# Changing a nanobody at its interface with a sulfur carrier protein

The target was the sulfur carrier subunit of molybdopterin synthase from Betaproteobacteria.

Target sequence: MRIKVLFFAKLREVFETNQVDISFTGSDNKVSDVLMVLREKGGVWKDELNENKSFRIALNQEMVTKDAMLNEGDEIALFPPVTGG

Starting nanobody: QVQLQESGGGLVQAGGSLRLSCAASGGTYVIEYMAWFRQAPGKAREFAAGINDDGSLIDYEDSVKGRFTISRDNAKNTMYLQMNSLKPEDTAVYYCAADLVGFTENPFAESVFTYWGKGTQVTVSS

Modelled complex:
């Protein structure tokens, strides 16, 4: 399963990229699994995507929570929290 | 979390060959990129060879092209570097590196890689 992750606003600037791909060997993956992979990079990835932050998540252009299930080719968009991080 | 262990380093005469291995463990994720970096004494660590998950993207540093061959066996979760026609300037510590995140720009830049092995020494005598 291959997932595209898009970064917007401050996240795009801090991560110095507008998108990445993440792949899983299984089929029972959630948005939270993608966030864990990104946080394992450390530094700004761990800081900005911390579980205590209220950043916003869209899955295929629809607002979701981190518990949303993923399918092959899904696109996740991440936006910074309204009050900042 | 991914753990990487290199093996296959050693001492070899110029013109000889070595095969390095890097075994990856500790994850259920697809490792998007793997690479070999090397650091000669007194120099910065530099890219040597890189490969993506299915081998459709492979890149080499110019000085090793035609002599080194990178490959992966995903069933064994292991990357290899076949080093032929070795030269004294190939003497370095060789590091295995891996990342789970598929960057679309500069996928083999050193800063992309989250996981690193401890390195294996390759020494090429004249």

The site comprised a target strand (V20 to F24), nearby loop residues (T17, T25, G26, D28 and N29) and a helical surface (D33, V37, L38, E40, K41 and W45). The nanobody approached it mainly through its CDR1 and CDR3 loops. Positions are numbered sequentially along each chain, not by an antibody scheme. All structures and changes in binding described here were computed, not measured.

## Step 1: Y to V at position 29, E to Q at position 32

Changing Y to V at position 29 and E to Q at position 32, both in CDR1, gave a design predicted to bind more tightly than the start. Y29 had rested against target F24 and V37, whereas the smaller valine touched only F24. The neutral Q32 kept a hydrogen bond to target S23 but gave up the bond to its backbone and the salt bridge with target R2. Binder V30 also lost contact with F24. These losses do not explain the gain, and neither change can be credited alone. The pair became the running best.

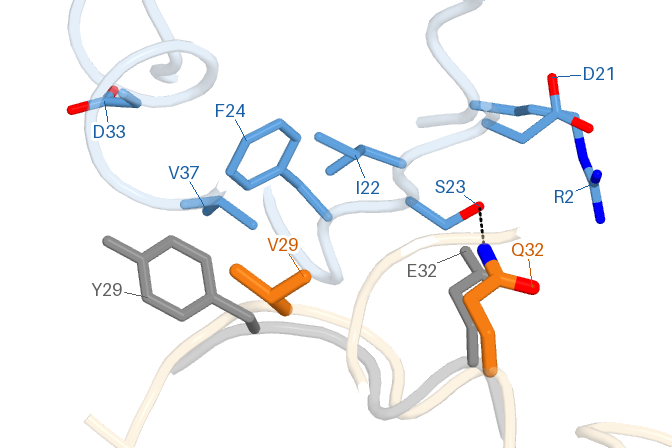
Y to V at position 29 and E to Q at position 32 near target R2, S23, F24 and V37, with old side chains gray, new ones orange and target residues blue. These views use one predicted model apiece and draw its polar contacts as dashes; the text counts only contacts that most of the models share.

## Step 2: Y to N at position 115

With Y to N at position 115 in CDR3, the nanobody was predicted to bind far more weakly. Y115 had formed a hydrogen bond with target E40. Asparagine can also donate hydrogen bonds, but it is shorter and has no ring. The variant could not be placed reliably on the target, and Y115 stayed.

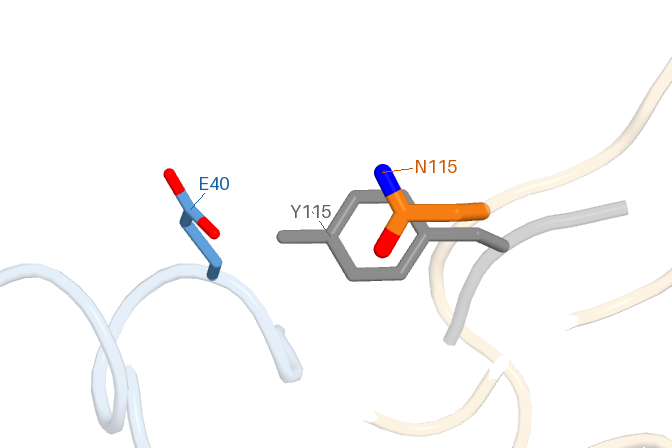
Y to N at position 115, with target E40.

## Step 3: D to R at position 99

The change of D to R at position 99 in CDR3 was predicted to weaken binding greatly. D99 had made a salt bridge with target K41, and the variant yielded no trustworthy binding arrangement. A long, positive side chain facing lysine was plausibly repelled or crowded. D99 was retained.

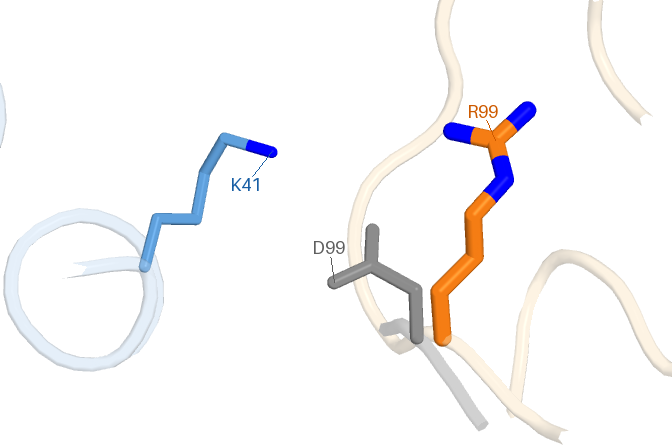
D to R at position 99, with target K41.

## Step 4: T to R at position 28

Changing T to R at position 28 in CDR1 was predicted to tighten binding. The threonine had bonded to target T25 through its backbone. Arginine preserved this and added a salt bridge with target D33, plus hydrogen bonds to target N29 and the backbone of target D28. Its length and charge probably suited this acidic, polar patch. R28 joined the running best.

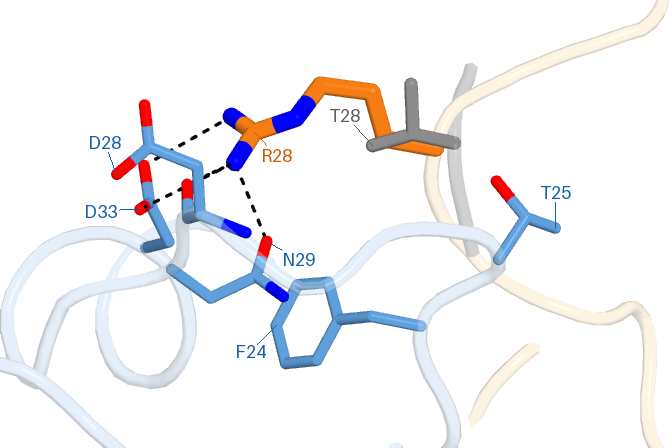
T to R at position 28, with target T25, D28, N29 and D33.

## Step 5: R to T at position 28, L to Y at position 100

A design with R to T at position 28 and L to Y at position 100 was predicted to bind much more weakly. Threonine gave up the contacts with target D28, N29 and D33. In CDR3, Y100 lay against target V37, as leucine had. Losing arginine probably contributed, but the tyrosine's share could not be separated. Neither change was kept.

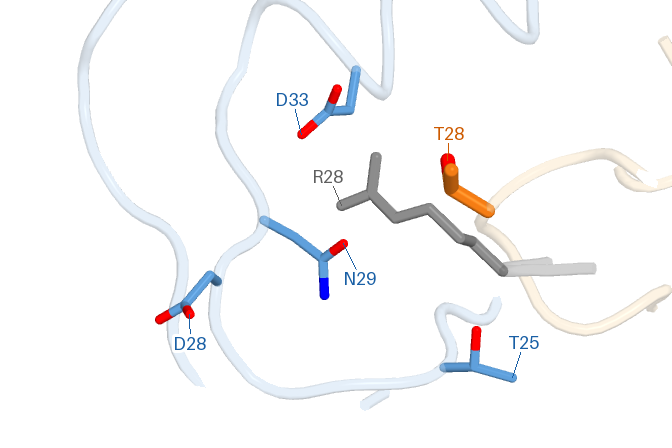
R to T at position 28, with target T25, D28, N29 and D33.

## Step 6: V to F at position 29

After V to F at position 29, predicted binding was weaker. Phenylalanine reached target V37 as well as F24, which valine already touched. The extra contact did not pay off, perhaps because the ring fitted poorly between strand and helix. V29 remained.

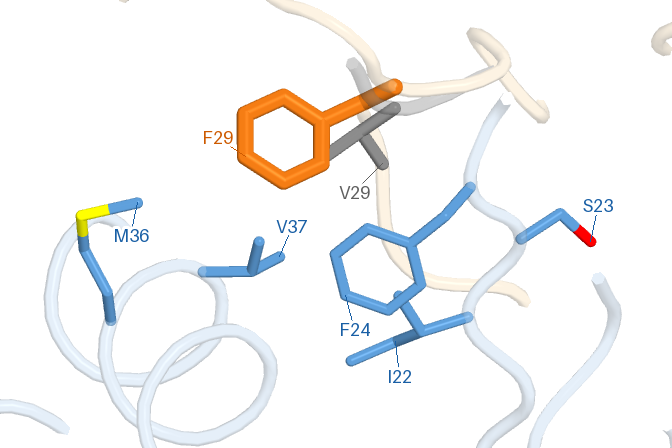
V to F at position 29, with target F24, M36 and V37.

## Step 7: V to R at position 112

The variant with V to R at position 112 in CDR3 was predicted to bind more tightly. Both residues made a backbone hydrogen bond to target K41, and the arginine side chain added no direct contact. Elsewhere, binder E105 gained a hydrogen bond to target T17. An indirect effect on the loop is possible, but the contacts leave the cause uncertain. R112 was carried forward.

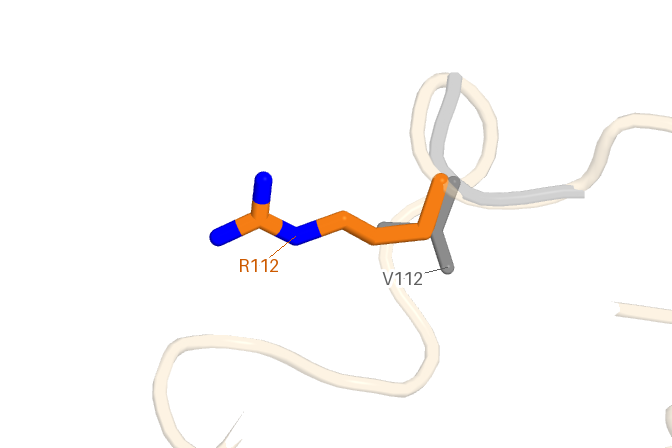
V to R at position 112, with no target residue near enough to draw.

## Step 8: L to Y at position 100, R to V at position 112

Together, L to Y at position 100 and R to V at position 112 were predicted to make binding far weaker. Y100 extended leucine's contact with target V37 to I22 and K41, and bonded to the V37 backbone. However, V112 lost the bond to K41, while binder Q1, G27 and Q32 lost theirs to target E40, T25 and S23. New packing by binder Q1, R28 and Y115 evidently did not compensate. The tyrosine may have shifted the interface, though the reversal at 112 confounds that reading. Both changes were dropped.

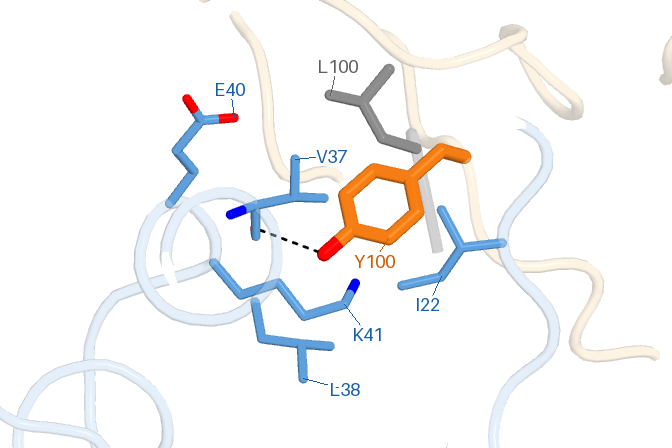
L to Y at position 100, with target I22, V37 and K41.

## Step 9: V to T at position 29

With V to T at position 29, the nanobody was predicted to bind more weakly. In the running best, V29 now touched both target F24 and V37, which threonine only grazed. The backbone hydrogen bonds of binder Q1 and G27 also disappeared. Threonine resembles valine in shape, so its polar hydroxyl probably suited this hydrophobic spot poorly. Valine stayed.

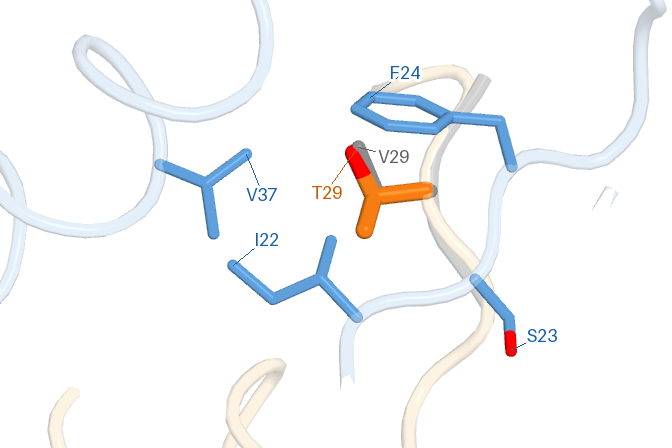
V to T at position 29, with target F24 and V37.

## Step 10: Y to F at position 115

Changing Y to F at position 115 left predicted binding about the same. Removing the hydroxyl removed the hydrogen bond to target E40, leaving only a marginal contact. Read alongside step 2, this suggested that the aromatic ring mattered more than the bond. The running best kept Y115.

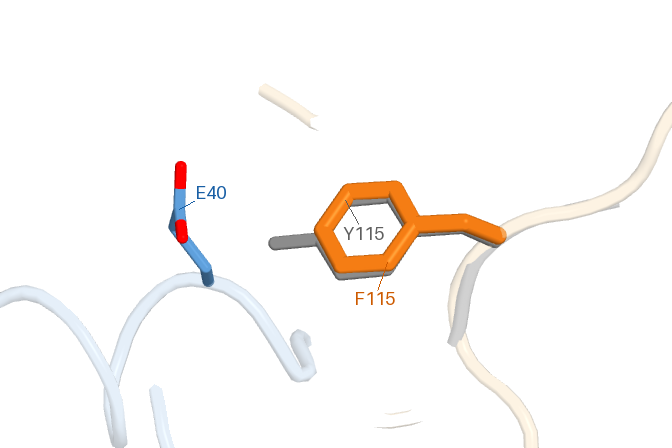
Y to F at position 115, with target E40.

## Step 11: V to L at position 29

The change of V to L at position 29 was predicted to weaken binding. Leucine touched target F24 and V37 just as valine did, although binder Q1 lost its bond to target E40. With phenylalanine and threonine also faring worse, the position seemed to favor a side chain both compact and nonpolar. Leucine was set aside.

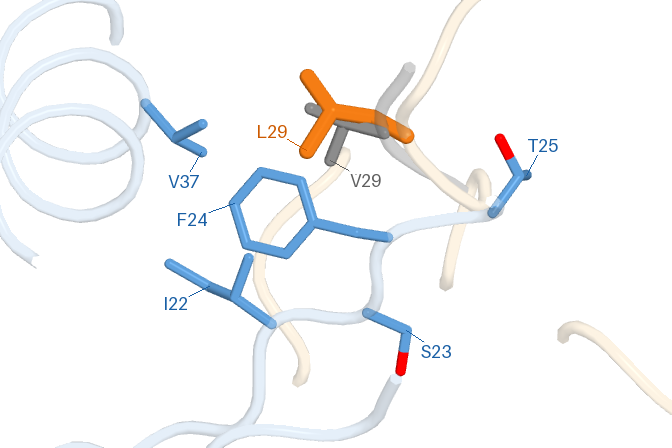
V to L at position 29, with target F24 and V37.

## Step 12: F to I at position 103

A nanobody with F to I at position 103 in CDR3 was predicted to bind far more weakly. F103 had nestled among target T17, V20, K41 and W45, and isoleucine kept all but K41. Binder L100 lost target V37, and Q1 and G27 lost their backbone bonds, although V29 gained contact with target S23. The broad ring probably filled this hollow better and steadied the surrounding interface. F103 was retained.

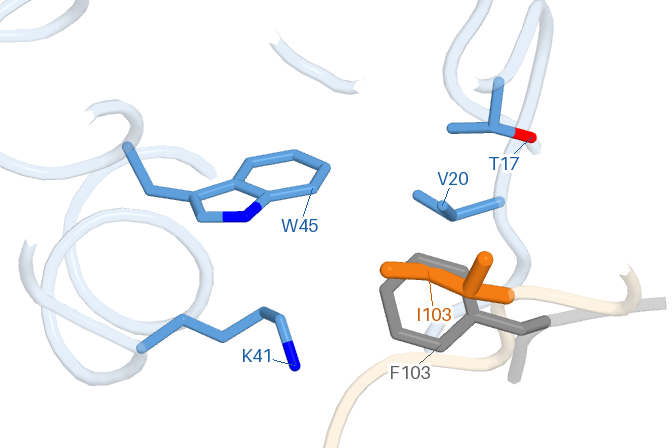
F to I at position 103, with target T17, V20, K41 and W45.

## Step 13: V to F at position 29, L to H at position 100

For V to F at position 29 combined with L to H at position 100, predicted binding was much weaker. F29 added target D33 and M36 to valine's contacts, and H100, like leucine, touched V37. Binder V101 gained contact with target I22, but Q1 and E105 lost their hydrogen bonds. F29 alone had been unfavorable in step 6, and the more polar histidine may have added to the cost. Neither was kept.

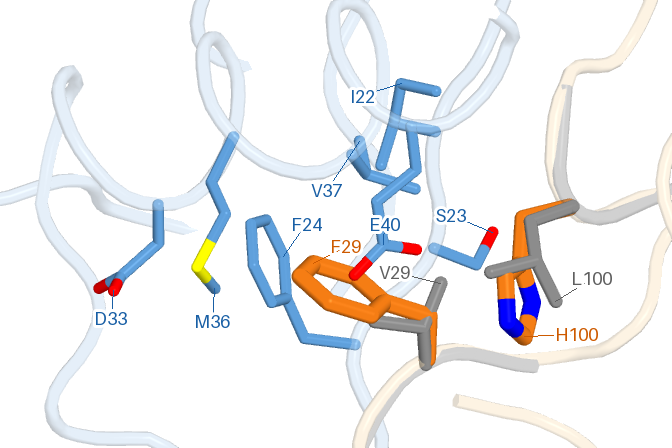
V to F at position 29 and L to H at position 100, with target F24, D33, M36 and V37.

## Step 14: G to L at position 27

Changing G to L at position 27 in CDR1 gave a design predicted to bind more weakly. The glycine's backbone hydrogen bond to target T25 was lost, as was the bond of binder Q1 to target E40. Glycine permits backbone angles that leucine disfavors, and the loop may have relied on that freedom. G27 stayed.

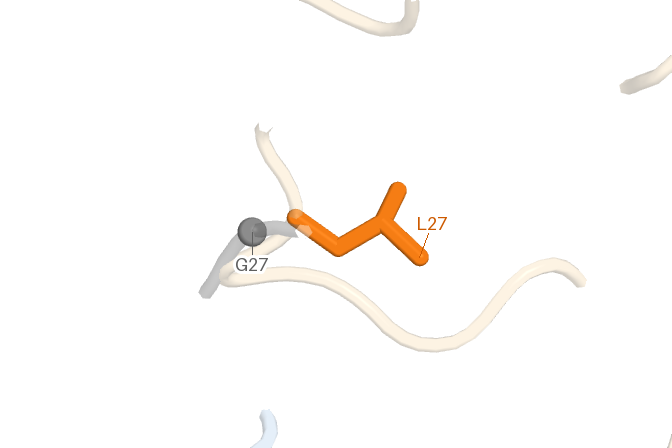
G to L at position 27, with no target residue near enough to draw.

## Step 15: Q to N at position 32

With Q to N at position 32, binding was predicted to be weaker. Glutamine had formed a hydrogen bond with target S23, whereas asparagine merely brushed target D21. Binder Q1 again lost its bond. The same amide on a shorter side chain apparently could not reach the serine, and Q32 remained.

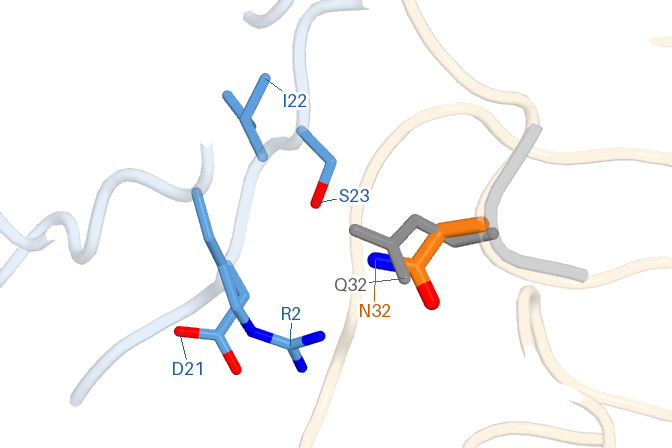
Q to N at position 32, with target D21 and S23.

## Step 16: D to S at position 99

The change of D to S at position 99 made little difference to predicted binding. Serine lost the salt bridge with target K41 and found no lasting partner, and binder E105 lost its bond to target T17. Both interactions therefore seemed dispensable, so step 3 more likely reflected arginine's charge or bulk than the missing bridge. D99 was kept.

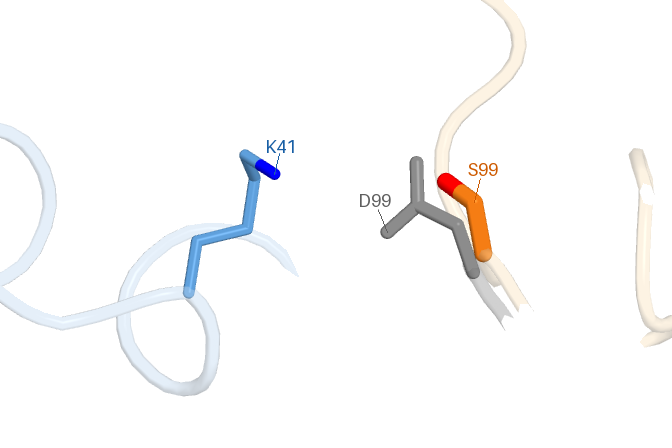
D to S at position 99, with target K41.

## The final design

The best design overall came from step 7 and was predicted to bind far more tightly than the start, with a confidently modelled interface. It carried T to R at position 28, Y to V at position 29, E to Q at position 32 and V to R at position 112.

Final nanobody: QVQLQESGGGLVQAGGSLRLSCAASGGRVVIQYMAWFRQAPGKAREFAAGINDDGSLIDYEDSVKGRFTISRDNAKNTMYLQMNSLKPEDTAVYYCAADLVGFTENPFAESRFTYWGKGTQVTVSS

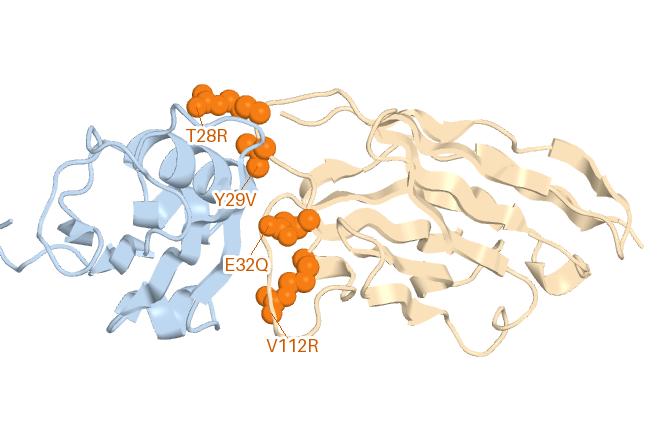
The final complex, with the target pale blue, the binder pale orange and side chains that differ from the start as orange spheres.

## What this target wants from a binder

The modelled interface rested on backbone pairing, with binder R28, V30 and G102 bonded to target T25, S23 and D21. In CDR1, the predictions favored glycine at 27, arginine at 28 facing target D33, a compact nonpolar valine at 29 against target F24 and V37, and a side chain at 32 long enough to reach target S23.

In CDR3, they favored phenylalanine at 103 beside target W45, an aromatic ring at 115 and, for unclear reasons, arginine at 112. Binder L100 and V101 supplied hydrophobic contact with the helical surface. Every design with tyrosine or histidine at 100 fared much worse, though neither was tried alone.

The predictions argued against arginine at 99 near target K41, bulkier or polar residues at 29, and losing the ring at 103 or 115. They did not reward added contacts as such, and a side chain's fit to its local patch appeared to matter more.